The target is a DUF600 domain-containing protein from Actinomadura, and the sequence here may be a single domain of it.

Target sequence: MTDPEFDAEASTAALTAVGEAIVGNAEYQDGWAALSLVATFGGGTESMFGYVYFDDGSWEARTPKGWDVLDGLGALREAMAVPGEPGWKACLLQLRRADLRLGIDVEYDDAERWKVRPDDLERSVERLRPA

Starting minibinder: QSSKKKVMSFKLSEITVEEILEAFENDEDFGKLLKAMKEKDGLYDDFVEKLQELKDHVGESQGVELIKVEDKNGKIFKLEIKVDKNGNIEFTLD

Here is the predicted structure of the unmutated complex.
Amino acid sequence: MTDPEFDAEASTAALTAVGEAIVGNAEYQDGWAALSLVATFGGGTESMFGYVYFDDGSWEARTPKGWDVLDGLGALREAMAVPGEPGWKACLLQLRRADLRLGIDVEYDDAERWKVRPDDLERSVERLRPA
Amino acid sequence: QSSKKKVMSFKLSEITVEEILEAFENDEDFGKLLKAMKEKDGLYDDFVEKLQELKDHVGESQGVELIKVEDKNGKIFKLEIKVDKNGNIEFTLD
Repeated sequence: MTDPEFDAEASTAALTAVGEAIVGNAEYQDGWAALSLVATFGGGTESMFGYVYFDDGSWEARTPKGWDVLDGLGALREAMAVPGEPGWKACLLQLRRADLRLGIDVEYDDAERWKVRPDDLERSVERLRPA
Repeated sequence: QSSKKKVMSFKLSEITVEEILEAFENDEDFGKLLKAMKEKDGLYDDFVEKLQELKDHVGESQGVELIKVEDKNGKIFKLEIKVDKNGNIEFTLD
């Protein structure tokens, strides 16, 4: 066993593919300044939700059309897998239209780290806004 | 019918979580989804809790969520949940 426990080239390729799927997605062609996506994985389930942010400071709930972005995040998670260890449980993707640099944070312990709380909706969504 | 999608819609102020689940159970496709959720430890209970949370906060939330559930045979269910500020909830099973 001579390779790293995860394949850094495969992980970079997977993240690039996710970014390309986001930029090419019908939901993200015009009118947004930033976006956030949260995905969770575990227990035989995968889920995703997201928001777009506009120049006037407003936001709206928006997910990618289709399933390619969530599928791509699944491939990224698999590429980052370390044998004998659990994968991350959640990720936050952030992208600003002005620079198109996709940011990703992963969470191994708290699947609810980026949960949007209905009783604290505005603050929850603002915590996800790209800086 | 060659349509791949099934849609159910409810007004959360007018229906209980139990009634939503009964409607799922009475539908062939949504019923199979519930069975798949029950095959996973805690997943069905988490789904019920999610529905109750949305119902408890009608008018305070909105969102679109994509969920994939794999059953014991490897079949993938693709569920989209949309909730608006008026408490209208729409489930789309792809």

Nothing here was measured: the structures and every effect on binding are a model's predictions.

The first candidate changes K to R at position 78, in the binder's third strand, and predicted affinity is essentially unchanged. The lysine lies against the target's W67. Arginine keeps that contact and adds a salt bridge to the target's D71, but the extra pairing brings no clear benefit here, and the starting design stays.

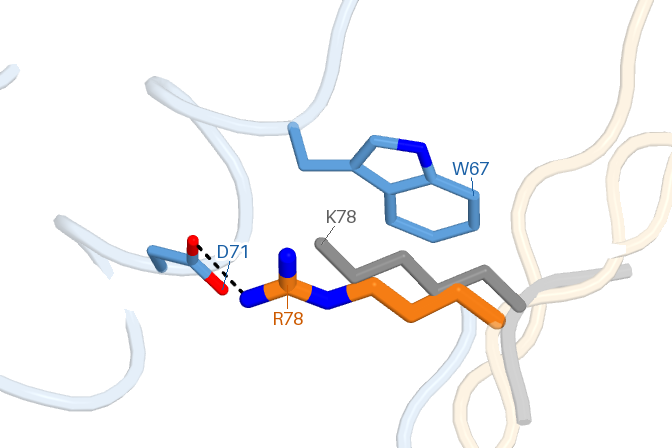
K to R at binder position 78 beside target W67 and D71, with the old side chain gray, the new one orange and target residues blue. Throughout, dashed lines are the polar contacts of just the one model drawn; a bond that most other predictions lack is treated as absent in the text.

Next come two mutations in the binder's second strand, E to M at position 65 and K to R at position 68. The calculation strongly disfavors the pair. K68 hydrogen bonds backbone to backbone with the target's E46, forms salt bridges with E46 and D71, and rests against W67 and L70. Arginine keeps the polar links but leans on E46 in place of those hydrophobic neighbors. Position 65 stays at the fringe, while the binder's D94 loses its hydrogen bond to W67. Lysine's slim chain may fit better at 68, though either mutation could be responsible.

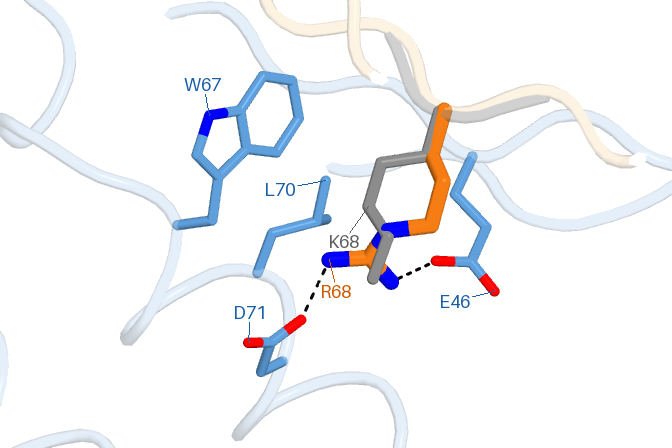
K to R at position 68, with target E46, W67, L70 and D71.

K to D at position 40 and E to I at position 65 are together predicted to be very harmful. Binder residue 40 sits in a loop and only grazes the target's G43 and G44, before and after. Isoleucine at 65 just brushes the target's M48. The clearer losses are elsewhere: the binder's V64 and L66 come away from the target's T63, and D94 no longer bonds to W67. This suggests that the second strand sits less snugly.

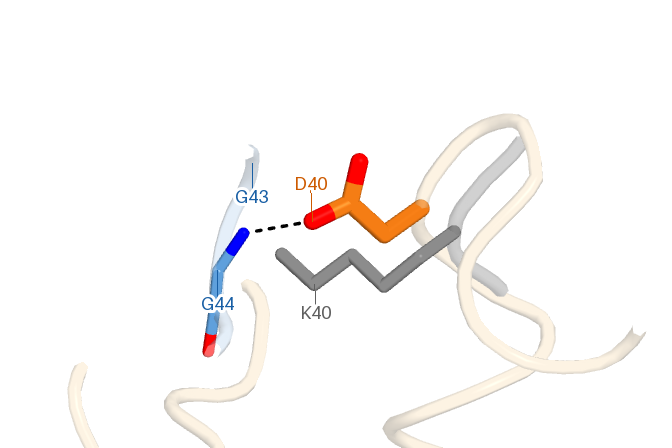
K to D at position 40, near target G43 and G44.

Shortening E to D at position 53, in the binder's third helix, is predicted to be harmless. Glutamate reaches the target's P118, whereas aspartate holds no lasting contact. That touch seems dispensable, but dropping it gains nothing, so E53 remains.

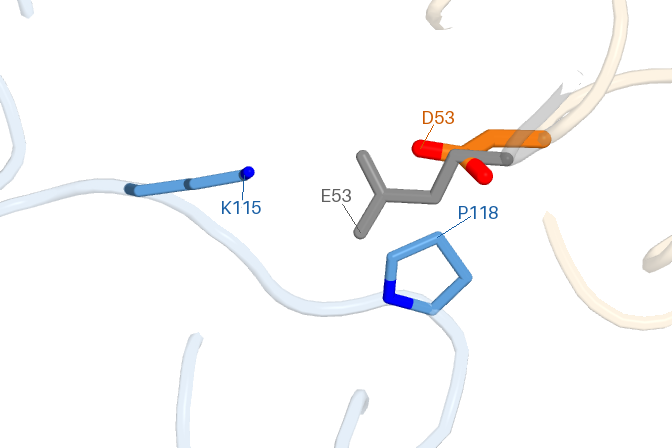
E to D at position 53, with target K115 and P118.

With K to H at position 40, predicted affinity increases. Where lysine only skimmed the target's G43 and G44, histidine settles against them. Glycines have no side chains to shield their backbone, which probably gives a flat ring a good surface to lie on. This becomes the best design so far.

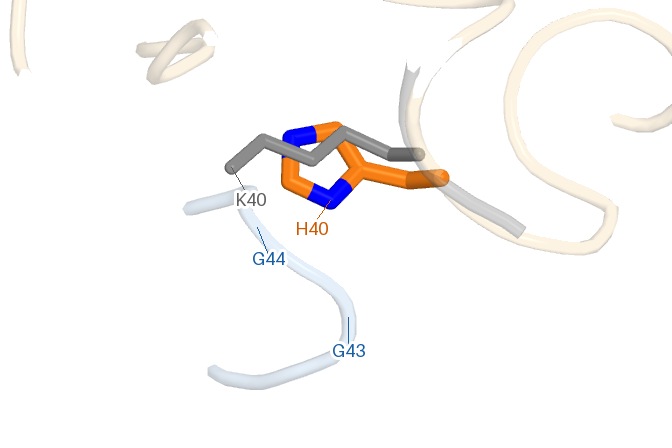
K to H at position 40, beside target G43 and G44.

The next candidate combines E to W at position 60 with V to Y at position 69, and the calculation is indifferent. Tryptophan, in a binder loop, hardly reaches the target's L121. Tyrosine, in the second strand, rests on the target's T45, which valine only brushed. The binder's L43 and I67 gain contacts with the target's G44 and S47, but K68 loses its salt bridge to E46. Gains and losses may cancel, and neither mutation is kept.

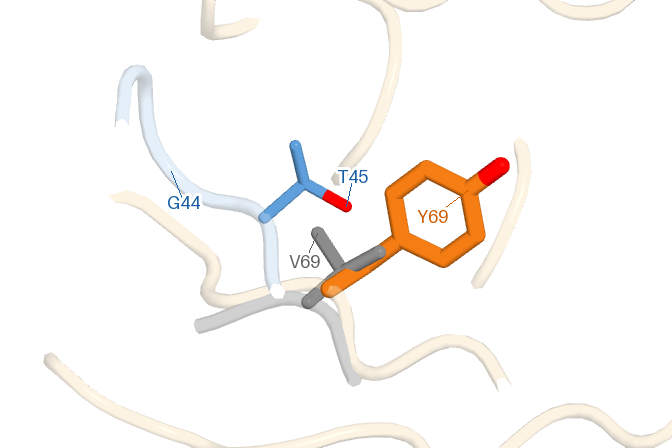
V to Y at position 69, with target G44 and T45.

L to F at position 79, in the third strand, leaves predicted affinity about where it was. Both side chains make only glancing contact with the target's W67, so the ring adds little to the interface. Leucine stays.

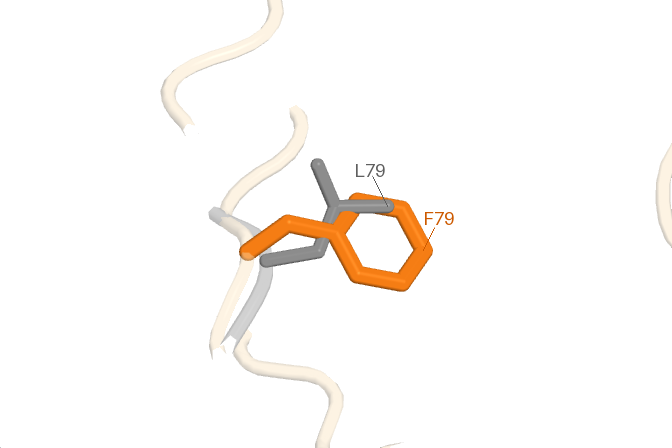
L to F at position 79, with no target residue close enough to be drawn.

Trimming K to A at position 78 is predicted to destabilize the complex. Alanine still touches the target's W67, but the binder's K68, on the neighboring strand, loses both its salt bridge to E46 and its contact with L70. Since lysine and arginine are both tolerated at 78, a long, positive side chain there may help hold this part of the interface together.

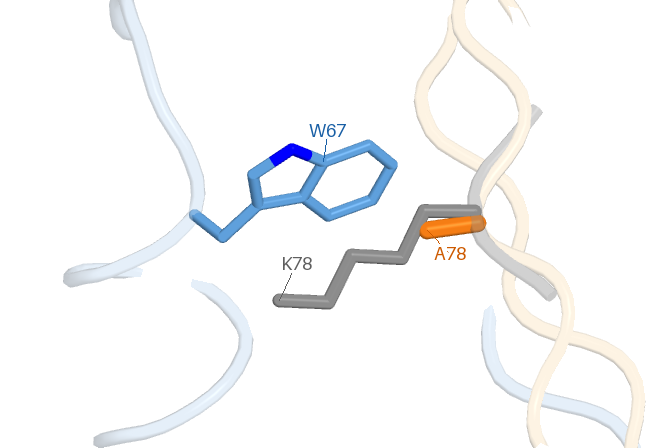
K to A at position 78, beside target W67.

E to K at position 60, paired with D to E at position 94, has no clear predicted effect. Residue 60 remains on the outskirts, near the target's L121. At the binder's C-terminus, the longer glutamate hydrogen bonds to the target's W67, which aspartate only grazes in the best design so far. Meanwhile the binder's L66 loses contact with T63, perhaps offsetting the gain. The pair is set aside.

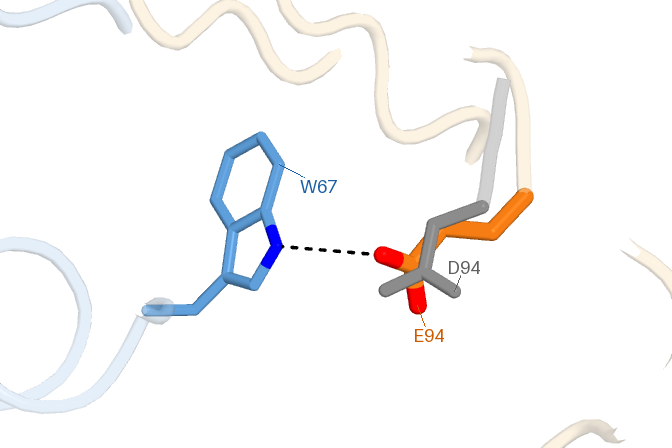
D to E at position 94, beside target W67.

Two mutations enlarge side chains in the second strand: V to I at position 64 and L to F at position 66. Predicted affinity decreases sharply. V64 rests on the target's T63 and hydrogen bonds to it through the backbone, and isoleucine keeps only a faint touch. Phenylalanine preserves leucine's backbone pairing with M48 and its contacts with T63 and W67, and also presses on M48, but the binder's K68 comes off L70. The added bulk may crowd a closely fitted stretch, though the two mutations cannot be judged separately.

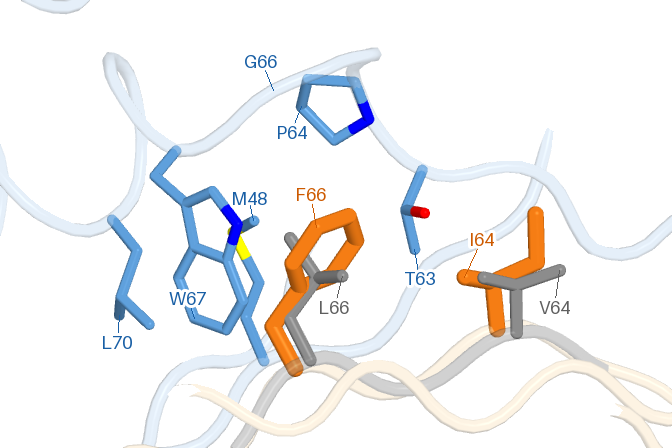
L to F at position 66 and V to I at position 64, with target M48, T63, P64, G66, W67 and L70.

E to T at position 70, together with K to R at position 78, is favored by the calculation. Binder residue 70 keeps its backbone hydrogen bond with the target's G44, and arginine again lies on W67 and forms a salt bridge with D71. Threonine suits a strand and removes a negative charge from the vicinity of an acidic patch, either of which might help. Arginine alone was neutral in the starting design, which hints at a role for threonine, but threonine is not tried by itself. Both are carried forward in the best design so far.

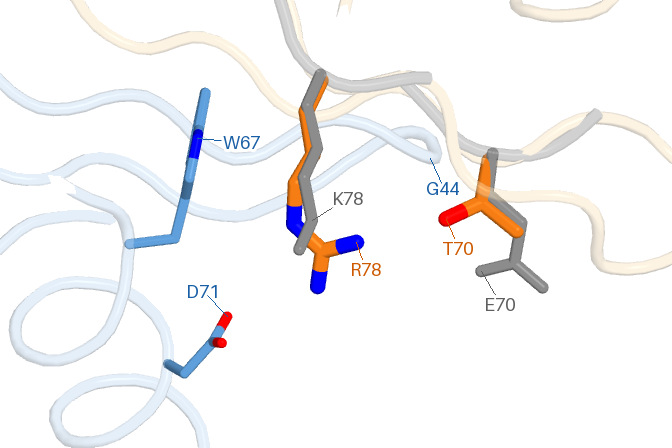
K to R at position 78 and E to T at position 70, with target G44, W67 and D71.

L to F at position 79 returns on this new background and is predicted to be harmless. Phenylalanine is still only at the margin of the target's W67, as leucine is, and is not adopted.

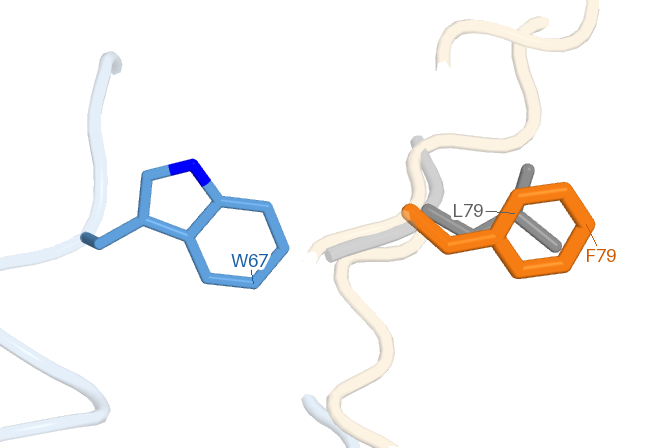
L to F at position 79, near target W67.

Combining E to D at position 53 with E to Q at position 65 is predicted to be harmful. Aspartate largely withdraws from the target's P118, and glutamine gives up the contact that E65 makes with F49 in the best design so far. The binder's H57 loses D119, while L66 gains contact with M48. Because D53 alone was tolerated earlier, suspicion falls on position 65, although the background has since changed.

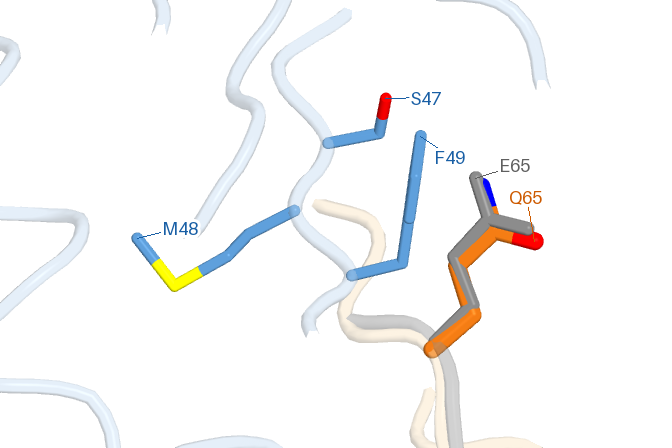
E to Q at position 65, with target S47, M48 and F49.

E to P at position 53 and L to E at position 66 lower predicted affinity. Proline still touches the target's P118, but may strain the binder's helix. Glutamate at 66 keeps the backbone pairing with M48 and the contact with W67, yet loses T63, and the binder's V64 loses its hydrogen bond to that same threonine. A charge is plausibly a poor substitute for leucine against this largely nonpolar surface.

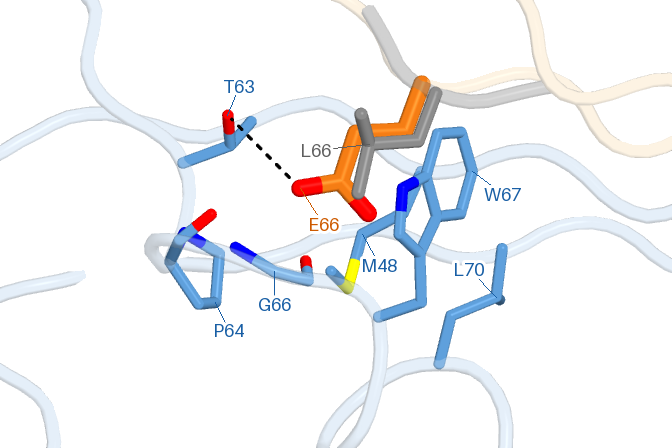
L to E at position 66, with target M48, T63, P64, G66, W67 and L70.

The calculation disfavors H to A at position 57 combined with T to L at position 70. Histidine, in a binder loop, spans the target's P118 and D119, while alanine reaches only the proline. The binder's E53 trades its contact with P118 for a salt bridge to K115. Leucine maintains the backbone bond to G44, so the cost may come from thinner coverage of the target's loop or from losing threonine's preference for strands.

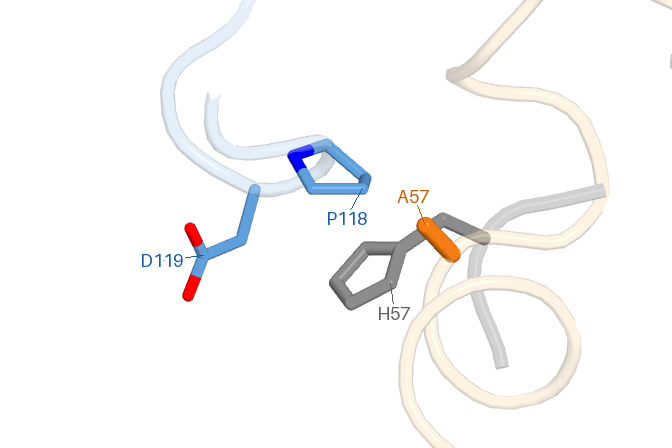
H to A at position 57, with target P118 and D119.

T to V at position 70 and D to N at position 94 are predicted to destabilize the complex. Valine has nearly threonine's shape and keeps the backbone bond to the target's G44, but lacks the hydroxyl. Asparagine loses the hydrogen bond that D94 makes to W67 in the best design so far, consistent with a neutral amide being a weaker acceptor than a carboxylate. Either change could account for the decline.

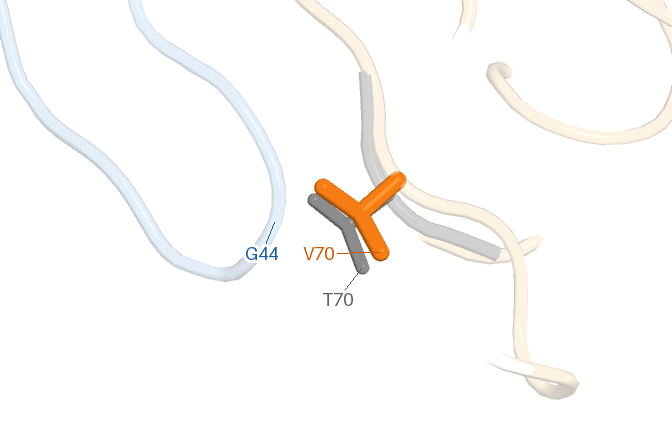
T to V at position 70, beside target G44.

With H to F at position 57 and R to I at position 78, predicted affinity falls steeply. Phenylalanine covers the target's P118 and D119 much as histidine does. Isoleucine still touches W67 but cannot form the salt bridge to D71. Elsewhere in the binder, K68 leaves L70, and the hydrogen bonds from V64 to T63 and from D94 to W67 disappear, while E53 gains a salt bridge to K115. The disturbance at K68 recalls alanine at 78 and again suggests a need for a long, basic residue, though F57 may contribute.

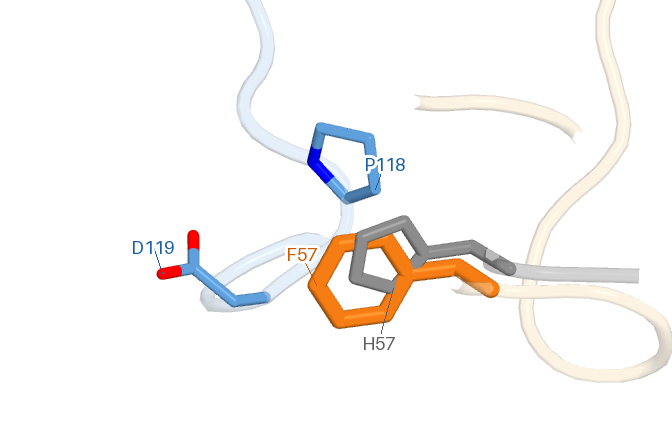
H to F at position 57, with target P118 and D119.

E to K at position 60 with Q to E at position 62, both in the loop before the second strand, is predicted to be helpful. Residue 60 still only skims the target's P118 and L121, and residue 62 its A61. The binder's H40 even loses a hydrogen bond to the backbone of G43, and H57 loses contact with D119. The contacts do not explain the gain, and K60 brought no benefit when paired with E94. The two go forward together as the best design so far.

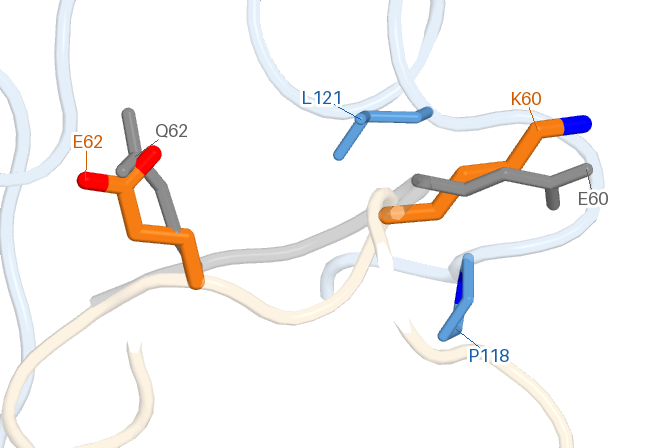
E to K at position 60 and Q to E at position 62, with target P118 and L121.

Returning E to Q at position 62 while changing E to A at position 65 is disfavored by the calculation. Residue 62 stays at the edge of the target's A61. Alanine loses glutamate's light touches on S47 and F49, and the binder's H40 regains its bond to G43. These small shifts say little about the cause, though the pair does remove two negative charges from the binder. Both glutamates stay.

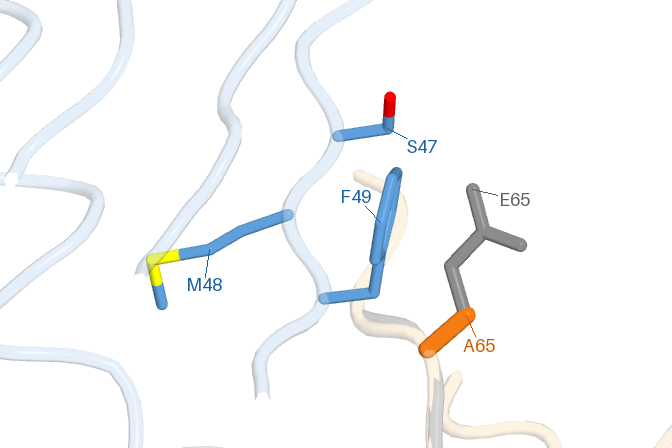
E to A at position 65, with target S47, M48 and F49.

The best design overall carries H40, K60, E62, T70 and R78. The calculation favors it strongly over the starting design and is confident about its interface.

Final sequence: QSSKKKVMSFKLSEITVEEILEAFENDEDFGKLLKAMKEHDGLYDDFVEKLQELKDHVGKSEGVELIKVTDKNGKIFRLEIKVDKNGNIEFTLD

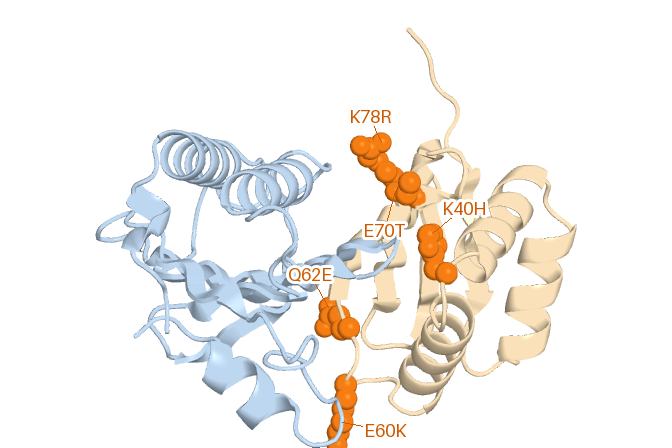
The final complex, with the target pale blue, the binder pale orange and the side chains that differ from the start as orange spheres.

For this target, the predictions favor a binder strand that pairs with an exposed stretch of backbone, with binder positions 66, 68 and 70 hydrogen bonding to the target's M48, E46 and G44. Along that strand they prefer modest hydrophobic side chains, V64 against the target's T63 and L66 against T63 and W67. At 68 they favor lysine, which lies along W67 and L70 while its charge meets E46 and D71. Position 78 does best with a long, basic residue over W67, and arginine with threonine at 70 is the preferred combination.

Around this core, the predictions favor histidine at binder position 40 against the target's G43 and G44, and K60 together with E62. The binder's L43 covers T45, and E53 and H57 meet P118, though position 53 tolerates aspartate. Shortening position 78 to alanine is disfavored on its own. Other warnings come only from paired mutations: extra bulk at 64 and 66, a charge at 66, arginine at 68, hydrophobic residues at 70 or 78, and replacing H57 or D94 with an uncharged substitute. Every candidate that replaces E65 also fares worse, despite its light contacts. An added contact alone does not reliably raise predicted affinity, and keeping the fit around the target's T63, W67 and L70 appears to matter more.